# Mutations in a nanobody directed at a Hyphomicrobiales cupin

An aspartate on one strand of the target, a cupin from Hyphomicrobiales, drew side chains from both CDR1 and CDR2 of the starting nanobody. All structures and outcomes described here were computed, and no affinity measurement supports them.

Target sequence: MIDFLTFAHLADIDLGELSPKPTSFEGDQREAARDLWASEDGRVEIGVWECTPGRFTASRDNNSEICHIVSGRVSLHGADGRVQEVGPGELLVLPLGWKGEWTIHEHTRKLYVLHHKG

Starting nanobody (the binder): QVQLQESGGGSVQPGGSLTLSCAASGYTISRHNFGWFRQAPGKENEGVAAIRSYNGRTTYADSVKGRFTISRDNAKDTVYLRMNSLKPEDTAIYYCASSIGLSLFGPSDAYWGQGTQVTVSS

Co-folded model of the target and the binder:
């Protein structure tokens, strides 16, 4: 049956054990995430992620990402030197091919939507 | 510290079978997406099979559908790739990868294993 889906309590659902962030370069950051949904072809994923304070590098070599900050406070550092703070209730888009850094100012939780290329 | 270690590679004749293992340490695999990727000499890295944490759903490259099976054993923190009906074109270094947003088109910001060689030749 084809029907709609809902996901409650994004701010406090259990994301499991925090693990080291592979690309962290400041603050020994840890992250956790939980997939909520994926499209049948696997090209779209929705989940929730959290990360401890610090800085890490990130790239969108194979996907684009839409992020809604649920709690916390972050800054995005672009390749051109632009810096933009993003906080609760705000939306952030990382298009396919983007590379840069994140600063996590306080423990942050985001809803993410990934759209994989191909 | 997080590590992924592949094993089970080797040489087989066409039509043979191998099972690769990817042992994870430093985190629990039940909440992570995993994939097998391969790189043949002179070729780009390509996705072979992936398994999702969300619902255990598997996806496969068209070239391996019906021949390869990805699975996981959460109690042993191990992901497997069972390869049947192997062909010379399956010759490659096979890598296990884990990330939050992993698909056959590649992970972003992933942990990678060191690789295990699979050679299919008569």
């Amino acid at each position: 049956m084809i029907d709609f889906l809902t996901f409650a309590h994004l701010a406090d659902i259990d994301l499991g054990e925090l693990s080291p962030k592979p690309t962290s370069f400041e603050g020994d950051q840890r992250e956790a995430a939980r997939d909520l949904w994926a499209s049948e072809d696997g090209r779209v994923e929705i989940g929730v992620w959290e990360c401890t304070p610090g800085r890490f590098t990130a790239s969108r070599d194979n996907n684009s990402e839409i992020c809604h900050i649920v709690s916390g406070r972050v800054s995005l550092h672009g390749a051109d030197g632009r810096v933009q703070e993003v906080g609760p209730g705000e939306l952030l888009v990382l298009p396919l091919g983007w590379k840069g850094e994140w600063t996590i100012h306080e423990h942050t939780r985001k809803l993410y939507v990934l759209h994989h290329k191909g | 510290q997080v590590q992924l270690q592949e094993s089970g590679g080797g040489s087989v004749q066409p039509g043979g079978s191998l099972t690769l293992s990817c042992a994870a340490s430093g985190y629990t695999i039940s909440r992570h997406n995993f994939g097998w990727f391969r790189q043949a000499p002179g070729k780009e890295n390509e996705g072979v099979a992936a398994i999702r944490s969300y619902n255990g759903r598997t996806t496969y490259a068209d070239s391996v559908k019906g021949r390869f099976t990805i699975s996981r054993d959460n109690a042993k923190d191990t992901v497997y790739l069972r390869m049947n009906s192997l062909k010379p074109e399956d010759t490659a270094i096979y890598y296990c990868a884990s990330s939050i947003g992993l698909s056959l088109f590649g992970p972003s910001d992933a942990y990678w294993g060191q690789g295990t060689q699979v050679t299919v030749s008569s």

Residues are numbered sequentially along each chain, without an antibody numbering scheme. The aspartate, target D35, was hydrogen-bonded to binder N33 and S53 and formed a salt bridge with binder R52. CDR3 reached from target P20 to the C-terminus. Each trial mutated the best design so far and was compared with it.

## Trial 1: R31L+Y111H

R31L+Y111H left predicted binding essentially unchanged and was not kept. In CDR1, R31 had formed a salt bridge and hydrogen bond with target D14, whereas leucine only grazed target E17. In CDR3, histidine retained Y111's packing on target P22 but lost its hydrogen bond to the P20 backbone. These polar contacts appeared dispensable.

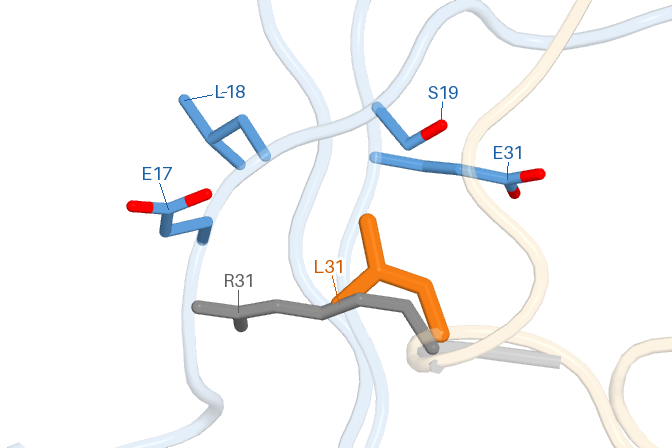
R31L near target E17, L18, S19 and E31, with the old binder laid onto the new pose (old side chain gray, new orange, target residues blue). In every panel, a dashed line is a polar contact in that particular model; only those that persist from model to model count as bonds in the text.

## Trial 2: N33R+I100D

N33R+I100D was disfavored by the calculation. Binder N33 had hydrogen-bonded to target D35, and I100 in CDR3 had rested on target A33 and Y112. The mutant could not be placed reliably, so its contacts are unknown. A charge on that nonpolar patch may be costly, but the mutations were not separated.

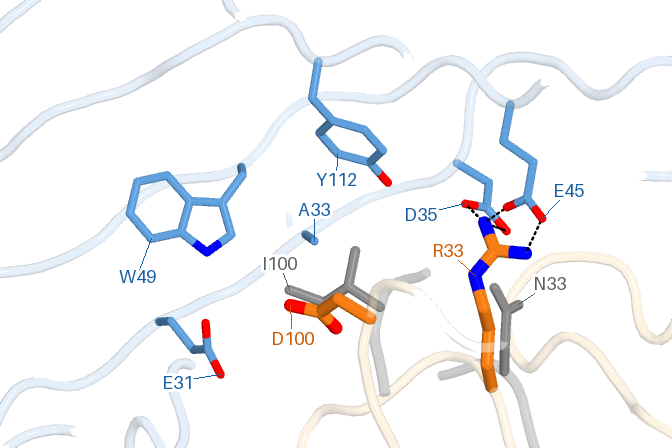
N33R+I100D with target E31, A33, D35, E45, W49 and Y112.

## Trial 3: Y54Q+Y111R

Y54Q+Y111R scored level with the starting design, which was retained. Y54 in CDR2 had lain across target D35, L36 and W37; glutamine touched only D35 and hydrogen-bonded to its backbone. Arginine at 111 still packed on target P22 without the bond to P20. Neither tyrosine seemed essential.

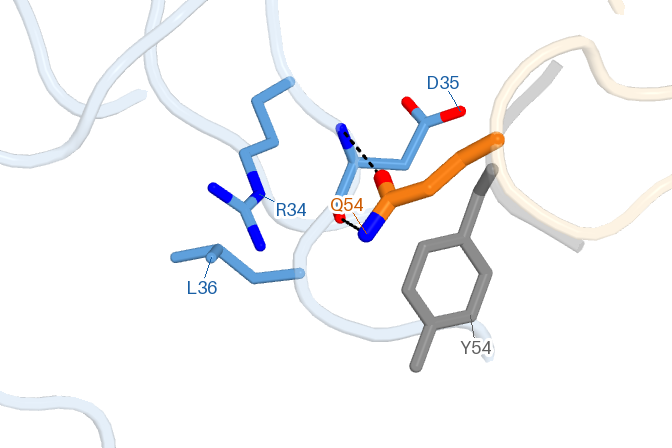
Y54Q beside target R34, D35 and L36, with the old binder laid onto the new pose.

## Trial 4: R31Y+R57L

The calculation was indifferent to R31Y+R57L, and the pair was set aside. Tyrosine at 31 traded the salt bridge to target D14 for a hydrogen bond and packed on target L15, G16 and R34. In CDR2, leucine lost R57's bonds to the backbone of target S39 and E40. Gains and losses may have cancelled.

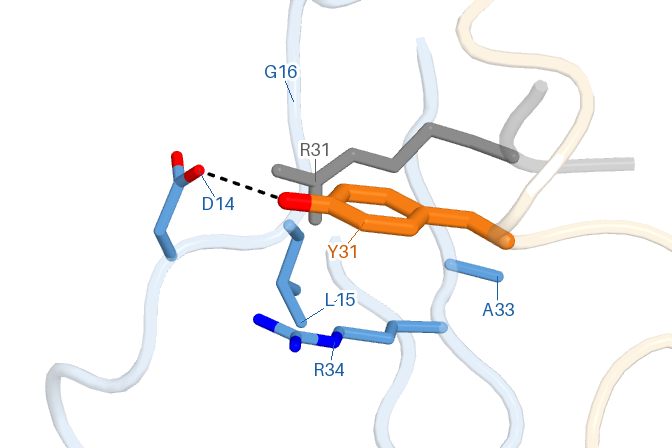
R31Y with target D14, L15, G16, A33 and R34.

## Trial 5: S108D

S108D was predicted to stabilize the complex and became the best design so far. The CDR3 serine had only skimmed target S59 to N63. Aspartate formed a salt bridge with target R60 and hydrogen bonds to the backbone of D61, N62 and N63, and to both asparagine side chains. A short carboxylate suits a loop rich in hydrogen-bond donors, which apparently outweighed the nearby negative charge of target D61.

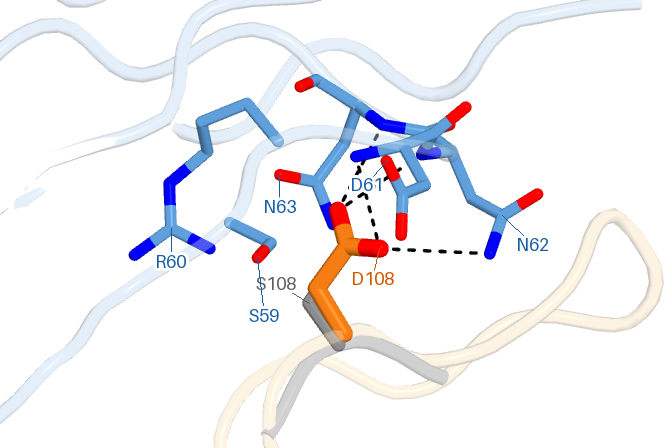
S108D at target S59, R60, D61, N62 and N63.

## Trial 6: D108Y

With D108Y, predicted binding was weaker, so the aspartate stayed. Tyrosine packed on target R60 and L114 but lost the salt bridge and hydrogen-bond network. Binder P107 also lost its backbone bond to target N62. Aromatic packing seemed a poor substitute for polar contacts here.

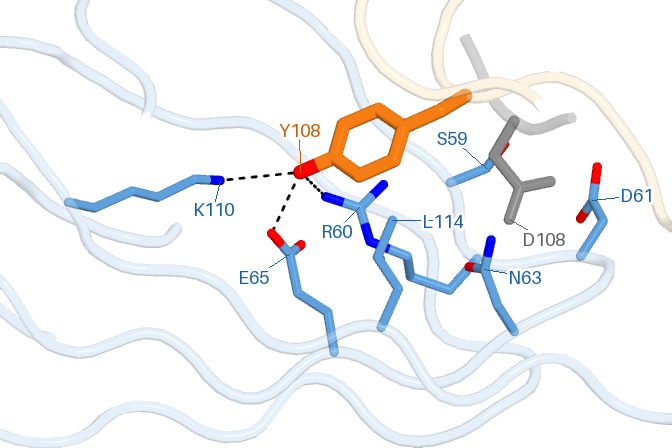
D108Y among target S59, R60, D61, N63, E65, K110 and L114.

## Trial 7: G101L

G101L scored below the best design so far. The CDR3 glycine had made only glancing contacts, including target E45 and L114. Leucine packed on target A33 and Y112, while binder I100 lost Y112 and binder F105 lost target K117. The added bulk may have competed with its neighbor and shifted the loop.

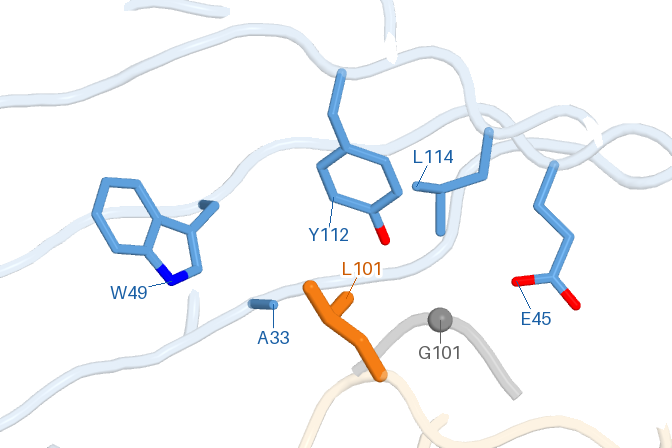
G101L with target A33, E45, W49, Y112 and L114.

## Trial 8: R52S+P107K

R52S+P107K was predicted to diminish binding. R52 in CDR2 had formed salt bridges with target D35 and E45, and the backbone of P107 in CDR3 had bonded to target N62. No dependable arrangement emerged for the mutant. Serine cannot pair with those acids as arginine does, but loss of the proline's rigidity may also have mattered.

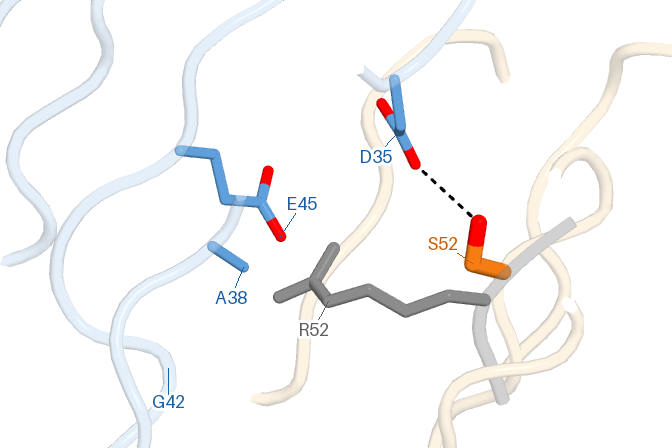
R52S near target D35, A38, G42 and E45.

## Trial 9: R31N+I100F

R31N+I100F was favored by the calculation and was carried forward with S108D. Binder R31, by then only packing on target G16, gave way to an asparagine bonded to the target L15 backbone. Isoleucine at 100 had touched target A33, W49 and Y112; phenylalanine lay along E31, A32 and A33, plausibly a good fit for a flat ring. Binder T28 and H32 gained hydrogen bonds to target E17 and S19, respectively. Neither mutation could be credited alone.

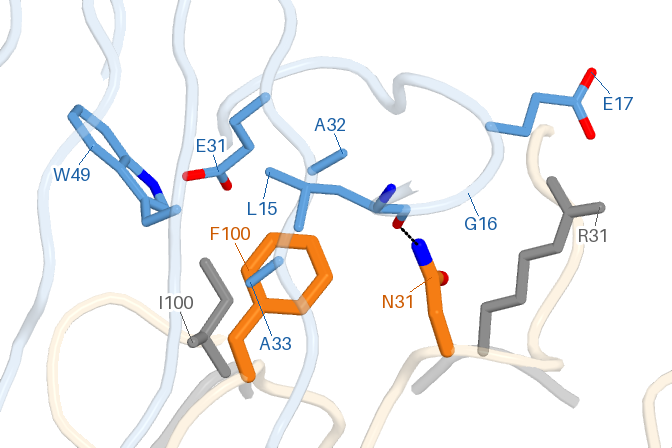
R31N+I100F with target L15, G16, E17, E31, A32, A33 and W49.

## Trial 10: F100P

F100P was predicted to destabilize the complex and was dropped. Of the phenylalanine's contacts with target E31, A32 and A33, proline kept only A33, and binder N31 lost its bond to target L15. Proline probably covered too little of the strand and may have constrained CDR3.

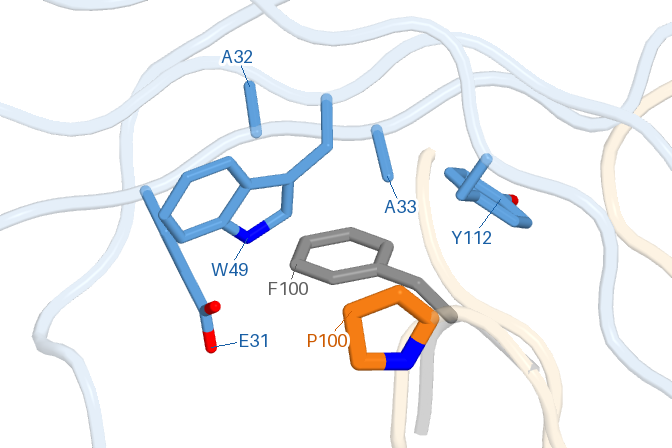
F100P with target E31, A32, A33, W49 and Y112.

## Trial 11: F100I+L102Q

Predicted binding was weaker for F100I+L102Q. The restored isoleucine reached target E31 and A33 but not A32. The backbone of binder L102 had hydrogen-bonded to target E45, whereas glutamine merely brushed E45 and N63. Either loss could have contributed.

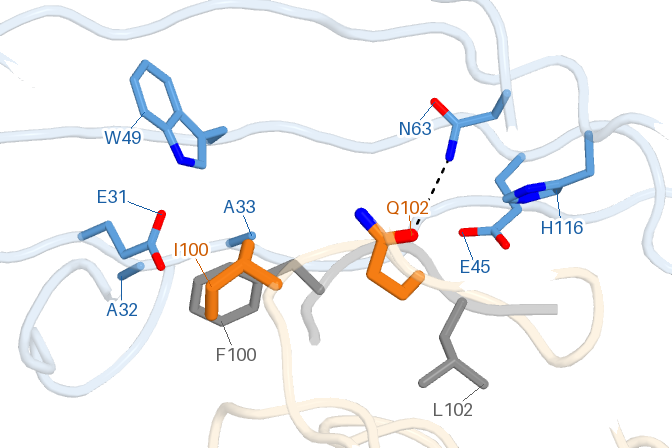
F100I+L102Q with target E31, A32, A33, E45, W49, N63 and H116.

## Trial 12: Y54I

Y54I made no clear difference to predicted binding and was not adopted. Isoleucine packed on target D35 alone, giving up the tyrosine's contacts with L36 and W37. As with glutamine earlier, reduced coverage of this strand was tolerated.

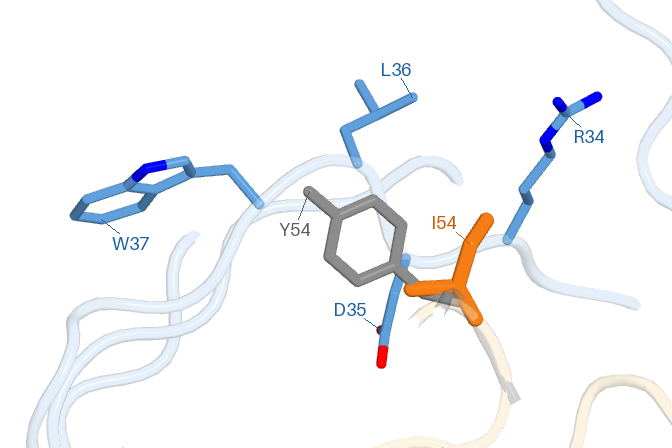
Y54I beside target R34, D35, L36 and W37.

## Trial 13: F34M+Y54L

F34M+Y54L scored above the best design so far, and both mutations were kept. Leucine preserved the tyrosine's packing on target D35, L36 and W37. Binder position 34, in CDR1, had no persistent target contact before or after. Binder H32 and S103 lost hydrogen bonds to target S19 and H116, so the contacts did not explain the gain.

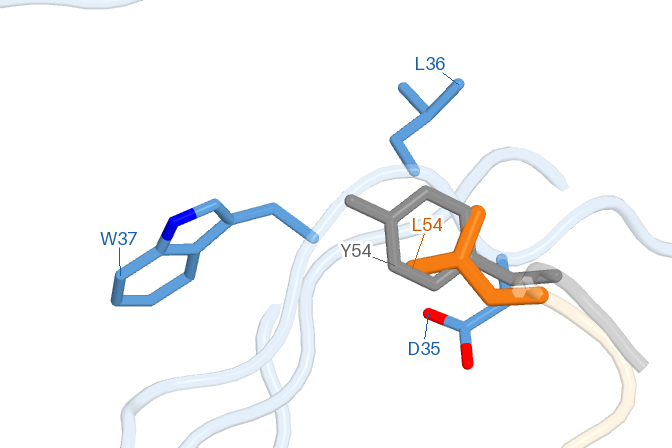
Y54L against target D35, L36 and W37.

## Trial 14: F105L+D109L

F105L+D109L had a neutral effect in the calculation and was not retained. Leucine at CDR3 position 105 kept target K117 but lost G118. Leucine at 109 still packed on target T23 and A58, without the aspartate's salt bridge to R60 or its bond to the S59 backbone. That salt bridge thus appeared less important than the polar network of binder D108.

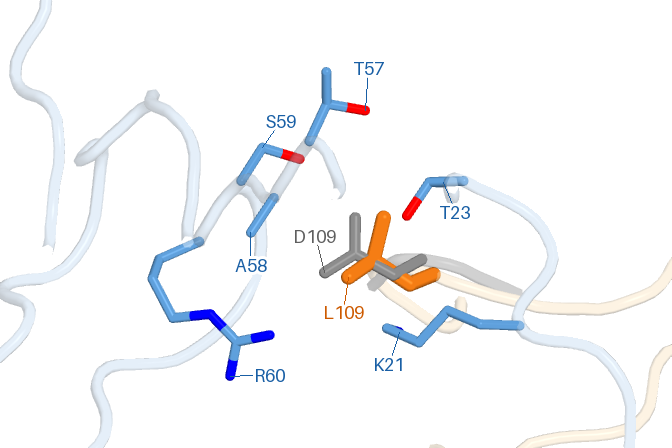
D109L with target K21, T23, T57, A58, S59 and R60.

## Trial 15: F100N+D109N

F100N+D109N scored far below the best design so far. Phenylalanine at 100, which by then also touched target W49, was replaced by an asparagine reaching only target A33. Asparagine at 109 kept target A58 and S59 but lost T23 and R60, and binder D108 lost its own salt bridge to R60. Weakening both regions together may account for the large drop.

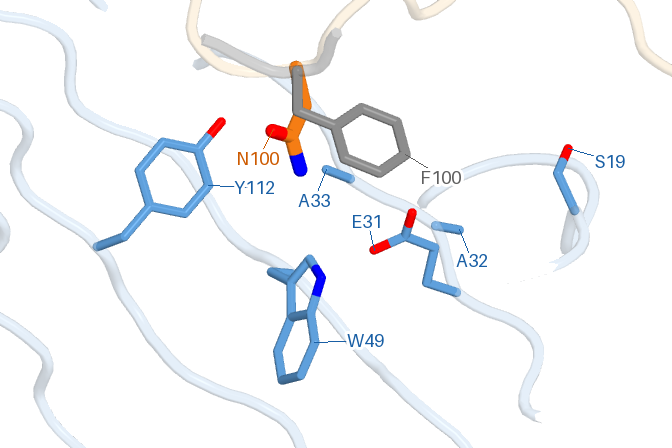
F100N with target S19, E31, A32, A33, W49 and Y112.

## Trial 16: N31F+D109V

N31F+D109V was predicted to destabilize the complex severely. Phenylalanine packed on target L15, G16 and R34 but could not replace the asparagine's hydrogen bonds to the backbone of target L15 and A33. Valine at 109 held no lasting contact, unlike aspartate or leucine. Binder Y27 and T28 also lost target S19 and E17, suggesting that CDR1 had shifted.

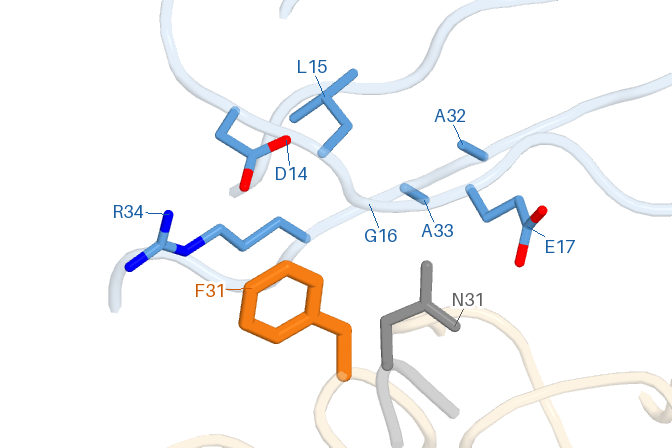
N31F with target D14, L15, G16, E17, A32, A33 and R34.

## Trial 17: D108Y

D108Y, now in the later background, was again disfavored by the calculation. Tyrosine once more exchanged the aspartate's polar network for packing on target R60 and L114. Binder D109 gained a salt bridge to target K21, which evidently did not compensate.

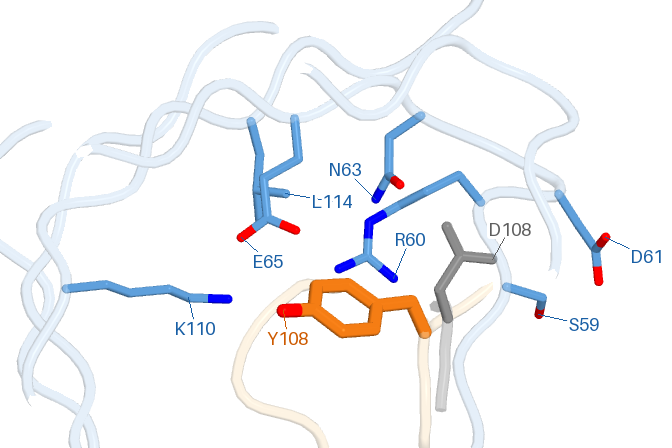
D108Y among target S59, R60, D61, N63, E65, K110 and L114.

## Trial 18: H32S+G106L

H32S+G106L was predicted to diminish binding. Serine lost the faint contact of binder H32 with target S19, while leucine at CDR3 position 106 packed on target N62, which glycine had only grazed. Binder F105 gained contacts, but binder Y27, T28 and N31 lost theirs with target S19, E17 and A33. Loosening of CDR1 may have outweighed the added packing.

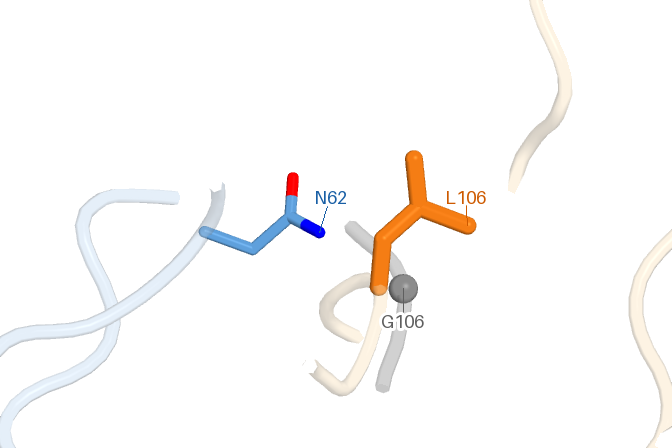
G106L next to target N62.

## Trial 19: N31L+P107T

Predicted binding was much weaker with N31L+P107T, and the pair was discarded. Leucine hardly reached target L15 and A33, whose backbone the asparagine had bonded. Threonine kept the proline's backbone bond to target N62. Binder Y27 and T28 again lost their contacts, and binder F100 lost target W49. This pointed toward position 31, although leucine had been tolerated there in the starting background and P107T was not tested alone.

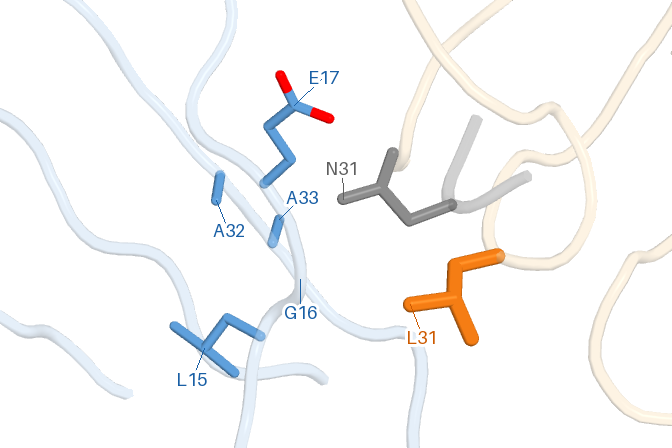
N31L with target L15, G16, E17, A32 and A33.

## The resulting design

The best design overall came from trial 13 and carried R31N+F34M+Y54L+I100F+S108D. It scored far above the start, with moderate confidence in the predicted interface.

Final sequence: QVQLQESGGGSVQPGGSLTLSCAASGYTISNHNMGWFRQAPGKENEGVAAIRSLNGRTTYADSVKGRFTISRDNAKDTVYLRMNSLKPEDTAIYYCASSFGLSLFGPDDAYWGQGTQVTVSS

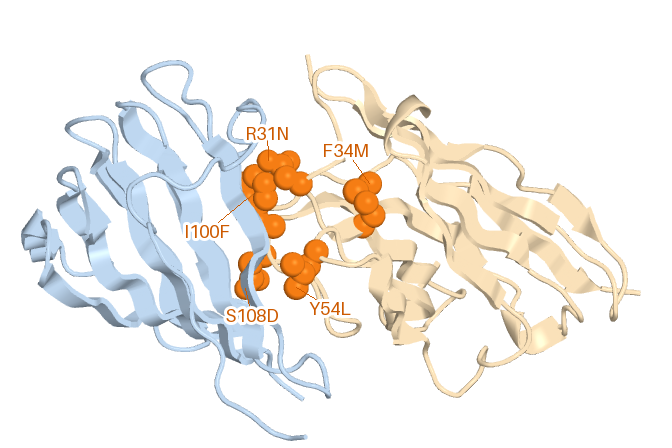
The final complex, with the target pale blue, the binder pale orange and side chains that differ from the start as orange spheres.

## What this target wants from a binder

The predictions most clearly favored a short acidic side chain at binder position 108, pairing with target R60 and accepting hydrogen bonds from D61 to N63. Aspartate surpassed both serine and tyrosine in single mutations. At 100 they favored a broad hydrophobic side chain, phenylalanine among those tried, over target E31 to A33 and W49. Designs with proline, aspartate or asparagine there fared worse.

On evidence from paired mutations, the predictions also favored asparagine at binder position 31, bonding to the backbone of target L15 and A33, and retention of binder R52 between target D35 and E45. Binder position 54 was permissive, with leucine covering target D35 to W37. Position 109 accepted aspartate or leucine, both of which packed on target T23 and A58.

The calculation argued against adding bulk at binder G101 and, less directly, at G106, and against hydrophobic replacements for N31 once its hydrogen bonds had formed. New packing was repeatedly disfavored when it came at the expense of established polar contacts.